A proline sits in the middle of an exposed β-strand on a DUF306 domain-containing protein from Lawsonella, and that strand runs through the site addressed here by a 65-residue minibinder. Every structure and binding effect below is predicted by computation, and none is measured in a laboratory.

Target sequence: MKRFPIRTLRAPLAGALALIASTALSTGIASACLPQPTPIIEGINWHYLSPDGGHLKLENGKVSGSDSCNLVFGNYTITRSPAGNVLTFGPIATTSRYCSQGQATQQAFTALFSRPNGYKVVTLPGGEQHLSLYLAGTKGVLSTNTMVFSNRNTHPEKH

Starting binder: QDDFPPGRLRIRIIAPDDPDDPEVQKEAKEVLKEFLEVNRKKFPGRKATVTFELAGKSKEVRLSQ

Modelled complex:
Amino acid sequence: MKRFPIRTLRAPLAGALALIASTALSTGIASACLPQPTPIIEGINWHYLSPDGGHLKLENGKVSGSDSCNLVFGNYTITRSPAGNVLTFGPIATTSRYCSQGQATQQAFTALFSRPNGYKVVTLPGGEQHLSLYLAGTKGVLSTNTMVFSNRNTHPEKH
Amino acid sequence: QDDFPPGRLRIRIIAPDDPDDPEVQKEAKEVLKEFLEVNRKKFPGRKATVTFELAGKSKEVRLSQ
């Protein structure tokens, strides 16, 4: 039963007009007033914001990419909860070669794959999106292990 | 990016569970097969030696492909 039979074509009413005024609160549907939808992180090639590079793509339950030195591939799941969505990896296969650079990035990716991750997406002016991945249950902003990715290749001094 | 040593590839499997569990080994074998298929241009016909990493421990398990 609706509190207002506002979309129904019956009963006189002022109720219908009041609801139209309520729908004229369409200013209230400006994104700032509504619950934020779950951000879409699948199907996007996420570039790690690091001088060493690295990237991940999540698609169809598979993650693929590079931790800068080694190729990565494996499974992921996204679990929804009232406290937020959690991204969990595993199993993950990586190659095991040594690179003299990018070890901090490799360690960060290893930690990422070994833990439950909370995530947030922020849209910057101009439309670039940043994905932050952090230990689930922490506030992300307080963790030294927070990883930030861009949906744009931020190393593109190409050519 | 093809400066991997010749011979067997060393593959790490990062998994949450006991590497001696047959279901963990089955999942790891499936992931390894998919990894090699996705990267077949880089590693045509190469075999792999797999190391499990779990809770700060490492155990080598033979999963030949």

The target residues discussed here are numbered 62 and above, and the binder residues all have lower numbers. At the start, the binder's first strand pairs with the target through backbone hydrogen bonds, R10 to S96, R12 to T94 and I14 to I92. Its first helix covers target L71, F73 and the proline, P91, while its N-terminal loop lies against R97. Each variant is built on and compared with the best design so far, called the reference.

Tested for binding, the P16→K variant gives a predicted tie with the reference. P16, in the loop after the binder's first strand, has no steady target contact in this comparison. The longer, more flexible lysine hydrogen bonds to the backbone of target F89, but that brings no evident benefit, and the starting design remains the reference.

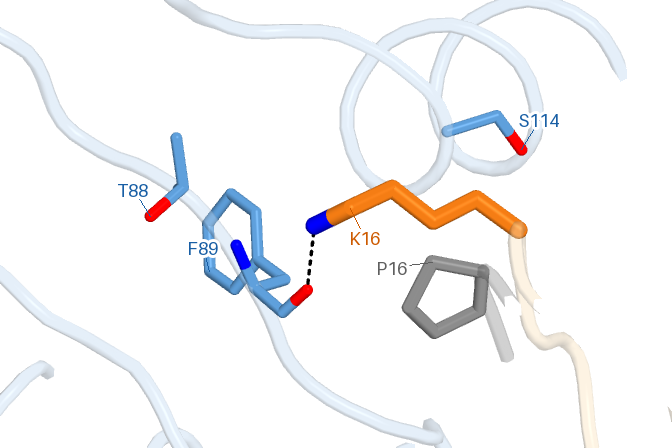
Close-up of P16→K near target T88, F89 and S114, with the old side chain in gray, the new one in orange and target residues in blue. In every panel, a dashed line is a polar contact in that particular model; some don't hold up in repeat predictions, and the text doesn't count them.

In the A15→S variant, the binder's modelled hold on the target is stronger. Position 15 ends the first strand, and alanine and serine both only graze target P91. The hydroxyl might help the local conformation, but the contacts do not explain the gain. S15 joins the reference.

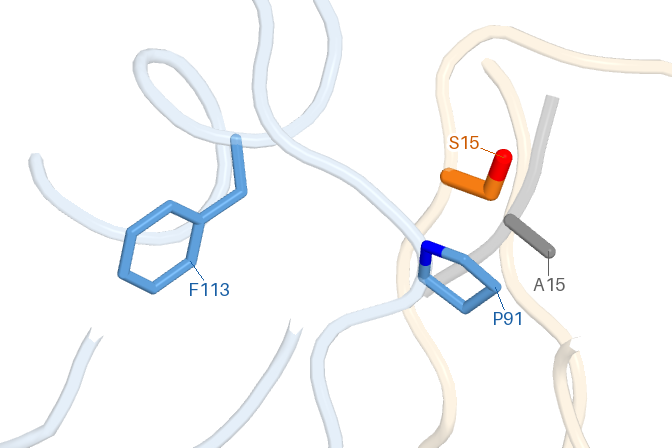
Close-up of A15→S with target P91 and F113.

Q1→F + E53→Y appears inconsequential for predicted binding. Q1 has no steady contact in this comparison, whereas phenylalanine rests against target N70, L71 and R97, and binder F4 also reaches L71. On the second strand, position 53 gives up a faint contact with T110. Binder I11 and R12 lose their packing on T94 and S96, respectively, so gains at the terminus may be offset along the paired strand. Neither substitution is kept.

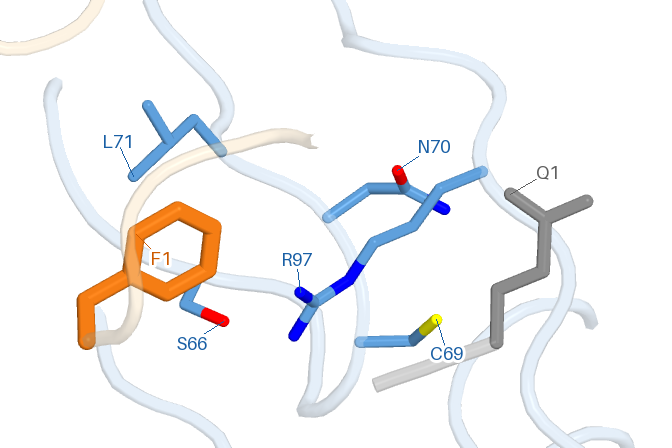
Close-up of Q1→F with target C69, N70, L71 and R97, the old binder laid onto the new pose.

The V31→A + K42→R variant is predicted to associate less readily than the reference. V31, on the first helix, fits against target F73, G74 and P91, and the smaller alanine retains only P91. Farther along the helix, R42 lies more fully against L71 than lysine does, and binder F4 gains contact there too. Poorer filling at position 31 is a plausible cause, though the pair is not separated. Both are dropped.

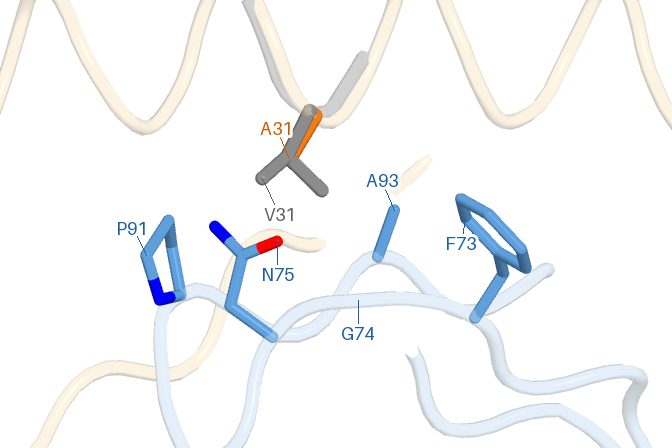
Close-up of V31→A with target F73, G74, N75, P91 and A93.

The binder is next altered by F43→Y, and its computed grip loosens. F43, in the loop following the helix, leans on target L71, which tyrosine only brushes. The added hydroxyl may shift the ring away from this nonpolar neighbor, at least in this sequence context. The reference keeps F43.

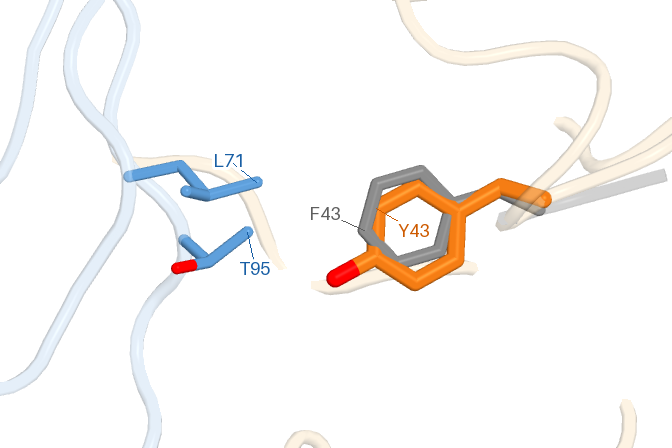
Close-up of F43→Y with target L71 and T95.

With F4→I + V31→A, predicted affinity falls below the reference. The flat F4 ring in the N-terminal loop lies against target T95 and R97, while the shorter, branched isoleucine finds no steady contact. A31 again loses F73 and G74, and binder F43 comes off L71. Both substitutions shrink a contacting side chain, so either could be responsible, and neither is retained.

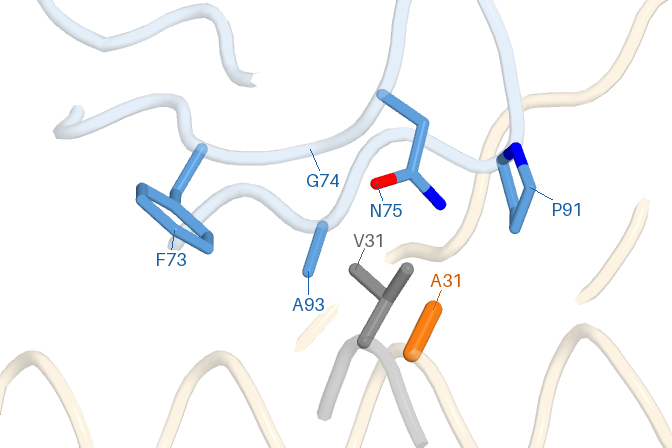
Close-up of V31→A with target F73, G74, P91 and A93.

P16→K, now examined alongside S15, again yields parity in predicted binding. Here proline skims target T88, F89, G90, F113 and S114, and lysine skims only F89 and S114. Binder F4 picks up L71, but I11 loses T94 and T95, and V31 loses P91. The contacts shift without a net benefit, and the reference stands.

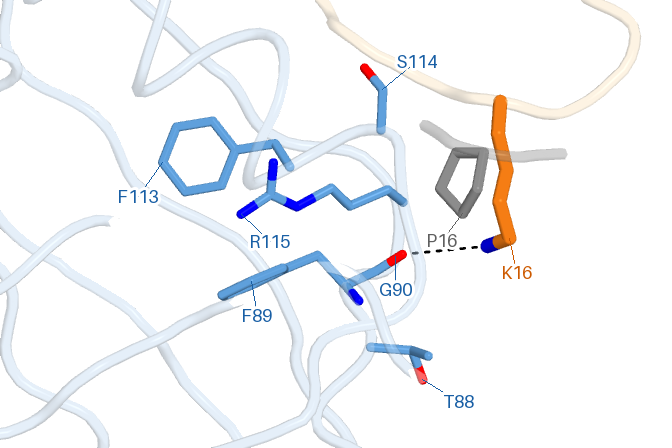
Close-up of P16→K with target T88, F89, G90, F113 and S114.

In the F4→D + E27→R + R46→L variant, the hold on the target is predicted to be weaker. Aspartate loses the F4 contacts with target T95 and R97, even though its charge might seem to suit an arginine. On the helix, R27 keeps the contact with P91 but lacks the hydrogen bond from E27 to N75. Loop position 46 stays clear of the target. Losing the ring is a reasonable suspect, without being isolated, and all three are discarded.

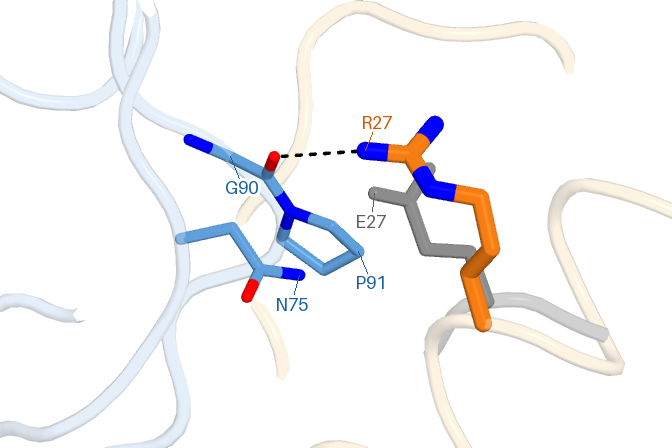
Close-up of E27→R with target N75, G90 and P91.

I11→Y + I13→F looks detrimental to computed binding. Both sit on the binder's paired strand. I11 spans target A93, T94 and T95, whereas tyrosine touches only T95. Position 13 keeps A93, and binder F35 gains V72 and T94. Aromatic rings may be too bulky where compact, strand-favoring isoleucines fit, and the isoleucines stay.

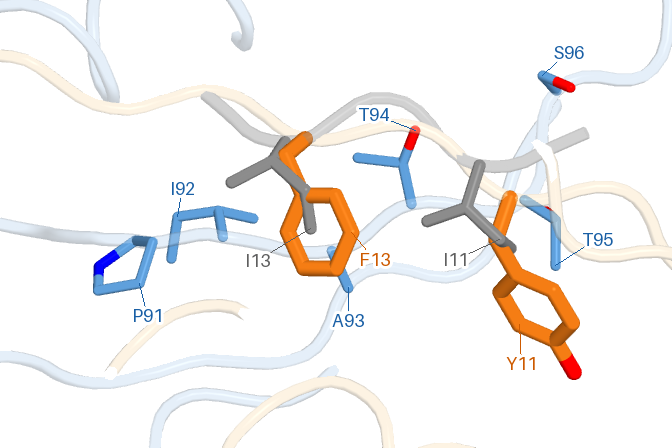
Close-up of I11→Y + I13→F with target A93, T94 and T95.

The P16→K + L54→H variant is expected to associate more readily than the reference. Lysine now settles against target T88 and S114, replacing the glancing contacts of proline, although binder V31 loses P91. Position 54, on the second strand, has no steady target contact with either residue. Since P16→K alone is neutral on this same reference, H54 may act indirectly, on its own or together with K16. Both are carried forward.

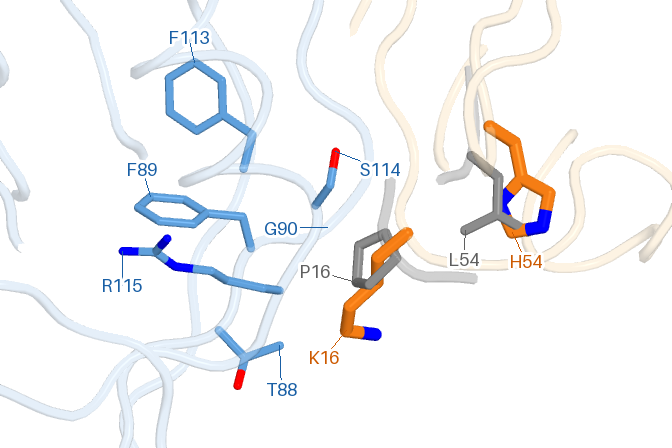
Close-up of P16→K + L54→H with target T88, F89, F113 and S114.

Altering the binder by D2→P + F43→Y + V50→A leaves its modelled grip as it was. Position 2 loses a slight contact with target R97, and Y43 sits more loosely than F43 on L71 and T95. Position 50, on the second strand, makes no steady contact, and the backbone bond between binder R10 and target S96 disappears. These losses do not explain a tie, but they show that Y43 can be tolerated in combination. The reference is unchanged.

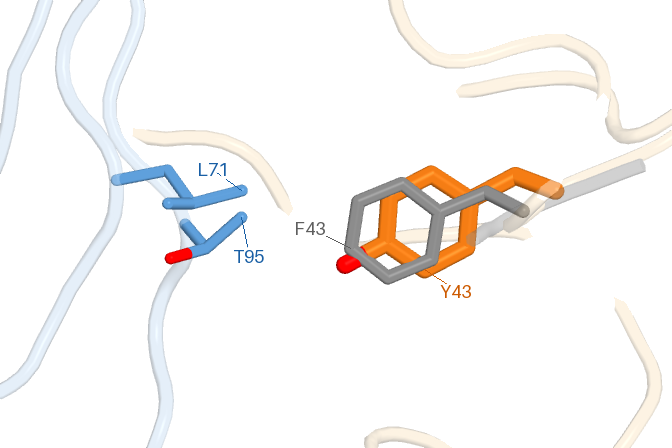
Close-up of F43→Y with target L71 and T95.

For F4→L, predicted affinity is lower than for the reference. Leucine still reaches target T95 and R97, though binder I11 loses T94. This single substitution suggests that being hydrophobic is not enough at position 4. A broad aromatic face probably suits the arginine better, which also fits the variants containing isoleucine and aspartate. F4 stays.

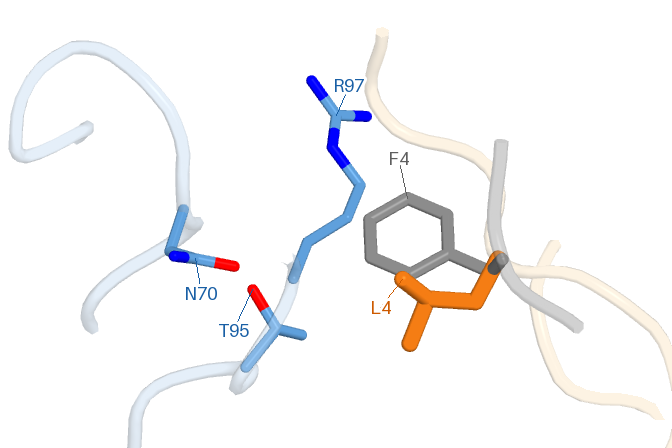
Close-up of F4→L with target N70, T95 and R97.

Binding of the Q1→K + I13→L + F35→Y variant comes out as a large predicted loss. K1 lacks the backbone hydrogen bond that Q1 makes here to target R97, and L13 keeps A93 but loses P91. On the helix, F35 covers L71, F73, A93 and T95, while tyrosine holds only F73 and A93. Binder R12 and I14 also lose packing on T94, though V31 regains P91. A hydroxyl may fit poorly in this largely nonpolar patch, but any of the three could contribute. None is kept.

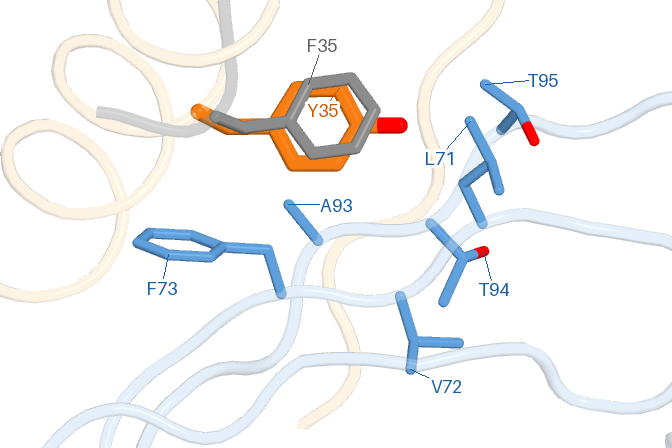
Close-up of F35→Y with target L71, F73, A93 and T95.

With D2→P alone, the binder's predicted hold is unchanged. Aspartate only grazes target R97, while the proline variant hydrogen bonds to it through the backbone. Proline may stiffen the terminus into a suitable shape, but the new bond brings no clear advantage, and the reference keeps D2.

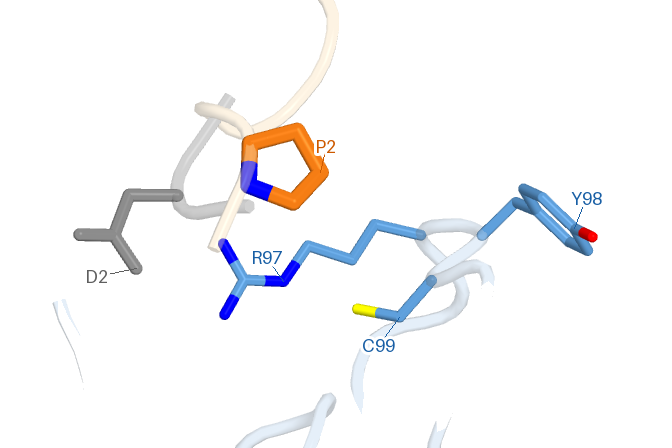
Close-up of D2→P with target R97, Y98 and C99.

Q1→E + R12→A + V38→I appears to make little difference to modelled binding. E1 loses the bond to target R97. A12 gives up the arginine's packing on T94 and S96 and its hydrogen bond to T110, yet preserves backbone pairing with T94 and adds a backbone bond to S96. On the helix, I38 covers F73 as valine does. Binder F35 gains T94, while I11 loses A93, T94 and T95. The backbone at position 12 may matter more than its side chain. The reference stands.

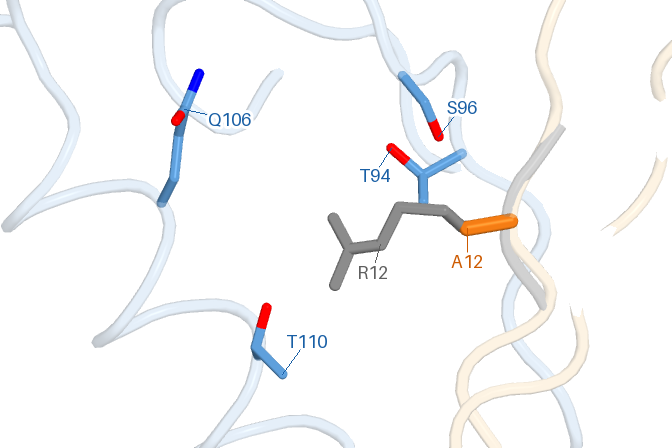
Close-up of R12→A with target T94, S96, Q106 and T110.

The I11→K + I14→Y + F43→W variant is predicted to associate far less readily than the reference. No reliable bound arrangement emerges, so the new contacts cannot be read. In the reference, I11 lies along target A93 to T95, I14 pairs with I92 and nestles against T94, T110 and F113, and F43 covers L71 and T95. Adding a charge and two larger rings at these positions could plausibly disrupt the fit. All three are dropped.

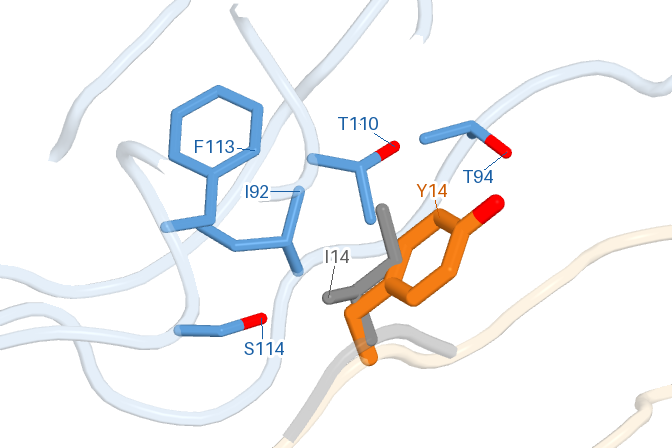
Close-up of I14→Y with target I92, T94, T110 and F113.

Changing the binder by D2→P + E27→R + F43→Y tightens its computed grip. P2 again bonds through its backbone to target R97. R27 stays on P91 without the bond to N75, and Y43 only brushes L71 and T95. Elsewhere, binder Q1 gains C99, F4 gains S96 and V31 regains P91, suggesting a better seated terminus and helix. Each substitution has already appeared in a variant that tied or lost, so none can take the credit alone. All three join the reference.

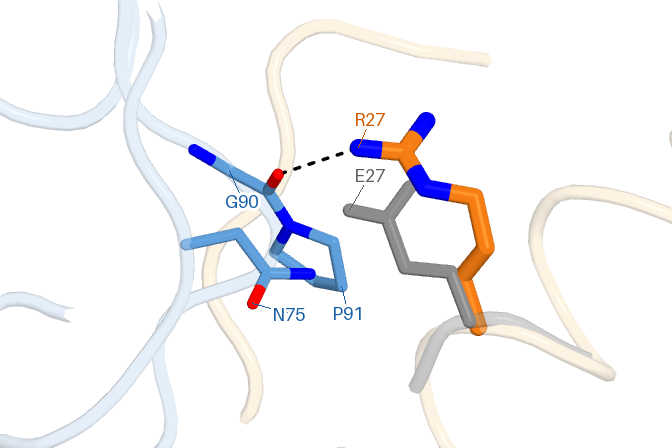
Close-up of E27→R with target N75, G90 and P91.

With Q1→G, predicted affinity drops far below the reference. Q1 now rests on target C99 and makes a backbone hydrogen bond to R97, whereas glycine holds neither. The earlier variant containing E1 loses that bond and still ties, so the bond alone is an unlikely explanation. Losing the side chain against C99, together with glycine's flexibility, may unseat the terminus. Q1 stays.

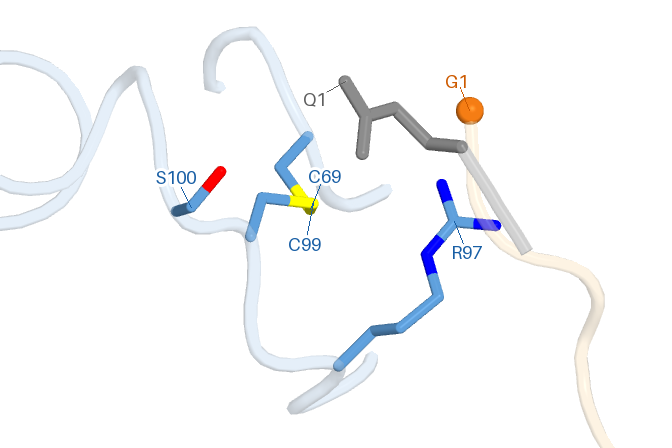
Close-up of Q1→G with target C69, R97, C99 and S100.

The best design overall carries D2→P + A15→S + P16→K + E27→R + F43→Y + L54→H. It is predicted to bind far better than the starting design, with a confidently modelled interface.

Final binder: QPDFPPGRLRIRIISKDDPDDPEVQKRAKEVLKEFLEVNRKKYPGRKATVTFEHAGKSKEVRLSQ

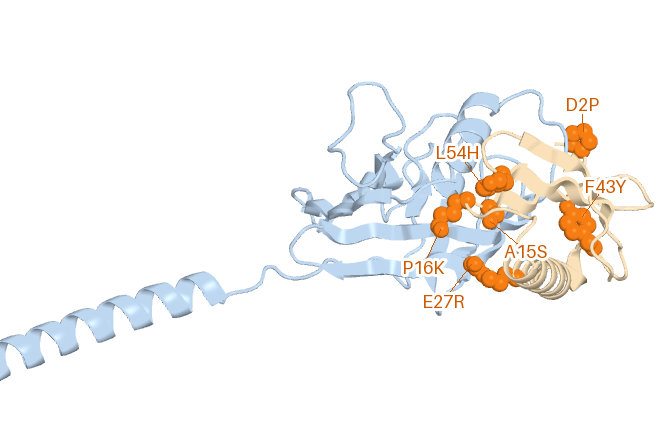
The whole final complex, with the target in pale blue, the binder in pale orange and the side chains that differ from the start as orange spheres.

For this target, the predictions favor a binder strand whose positions 10, 12 and 14 pair with the backbone of target S96, T94 and I92. Compact, branched hydrophobic side chains suit that strand, with I11 and I13 over A93 and I14 against T110 and F113. The helix is best served by V31 near P91, F35 across L71, F73, A93 and T95, and valine or isoleucine at 38 on F73. Binder E34 supplies a salt bridge to target K62, though it is never varied. At the N-terminus, the models favor an aromatic ring at position 4 against R97 and glutamine at position 1 against C99.

Around that core, S15 improves predicted binding on its own, while K16 with H54, and P2 with R27 and Y43, are supported only as sets. The clearest things to avoid are glycine at position 1 and a nonaromatic residue at 4. On evidence from combined substitutions, the predictions also disfavor alanine at 31, tyrosine at 35, and bulky or charged replacements for the strand's isoleucines.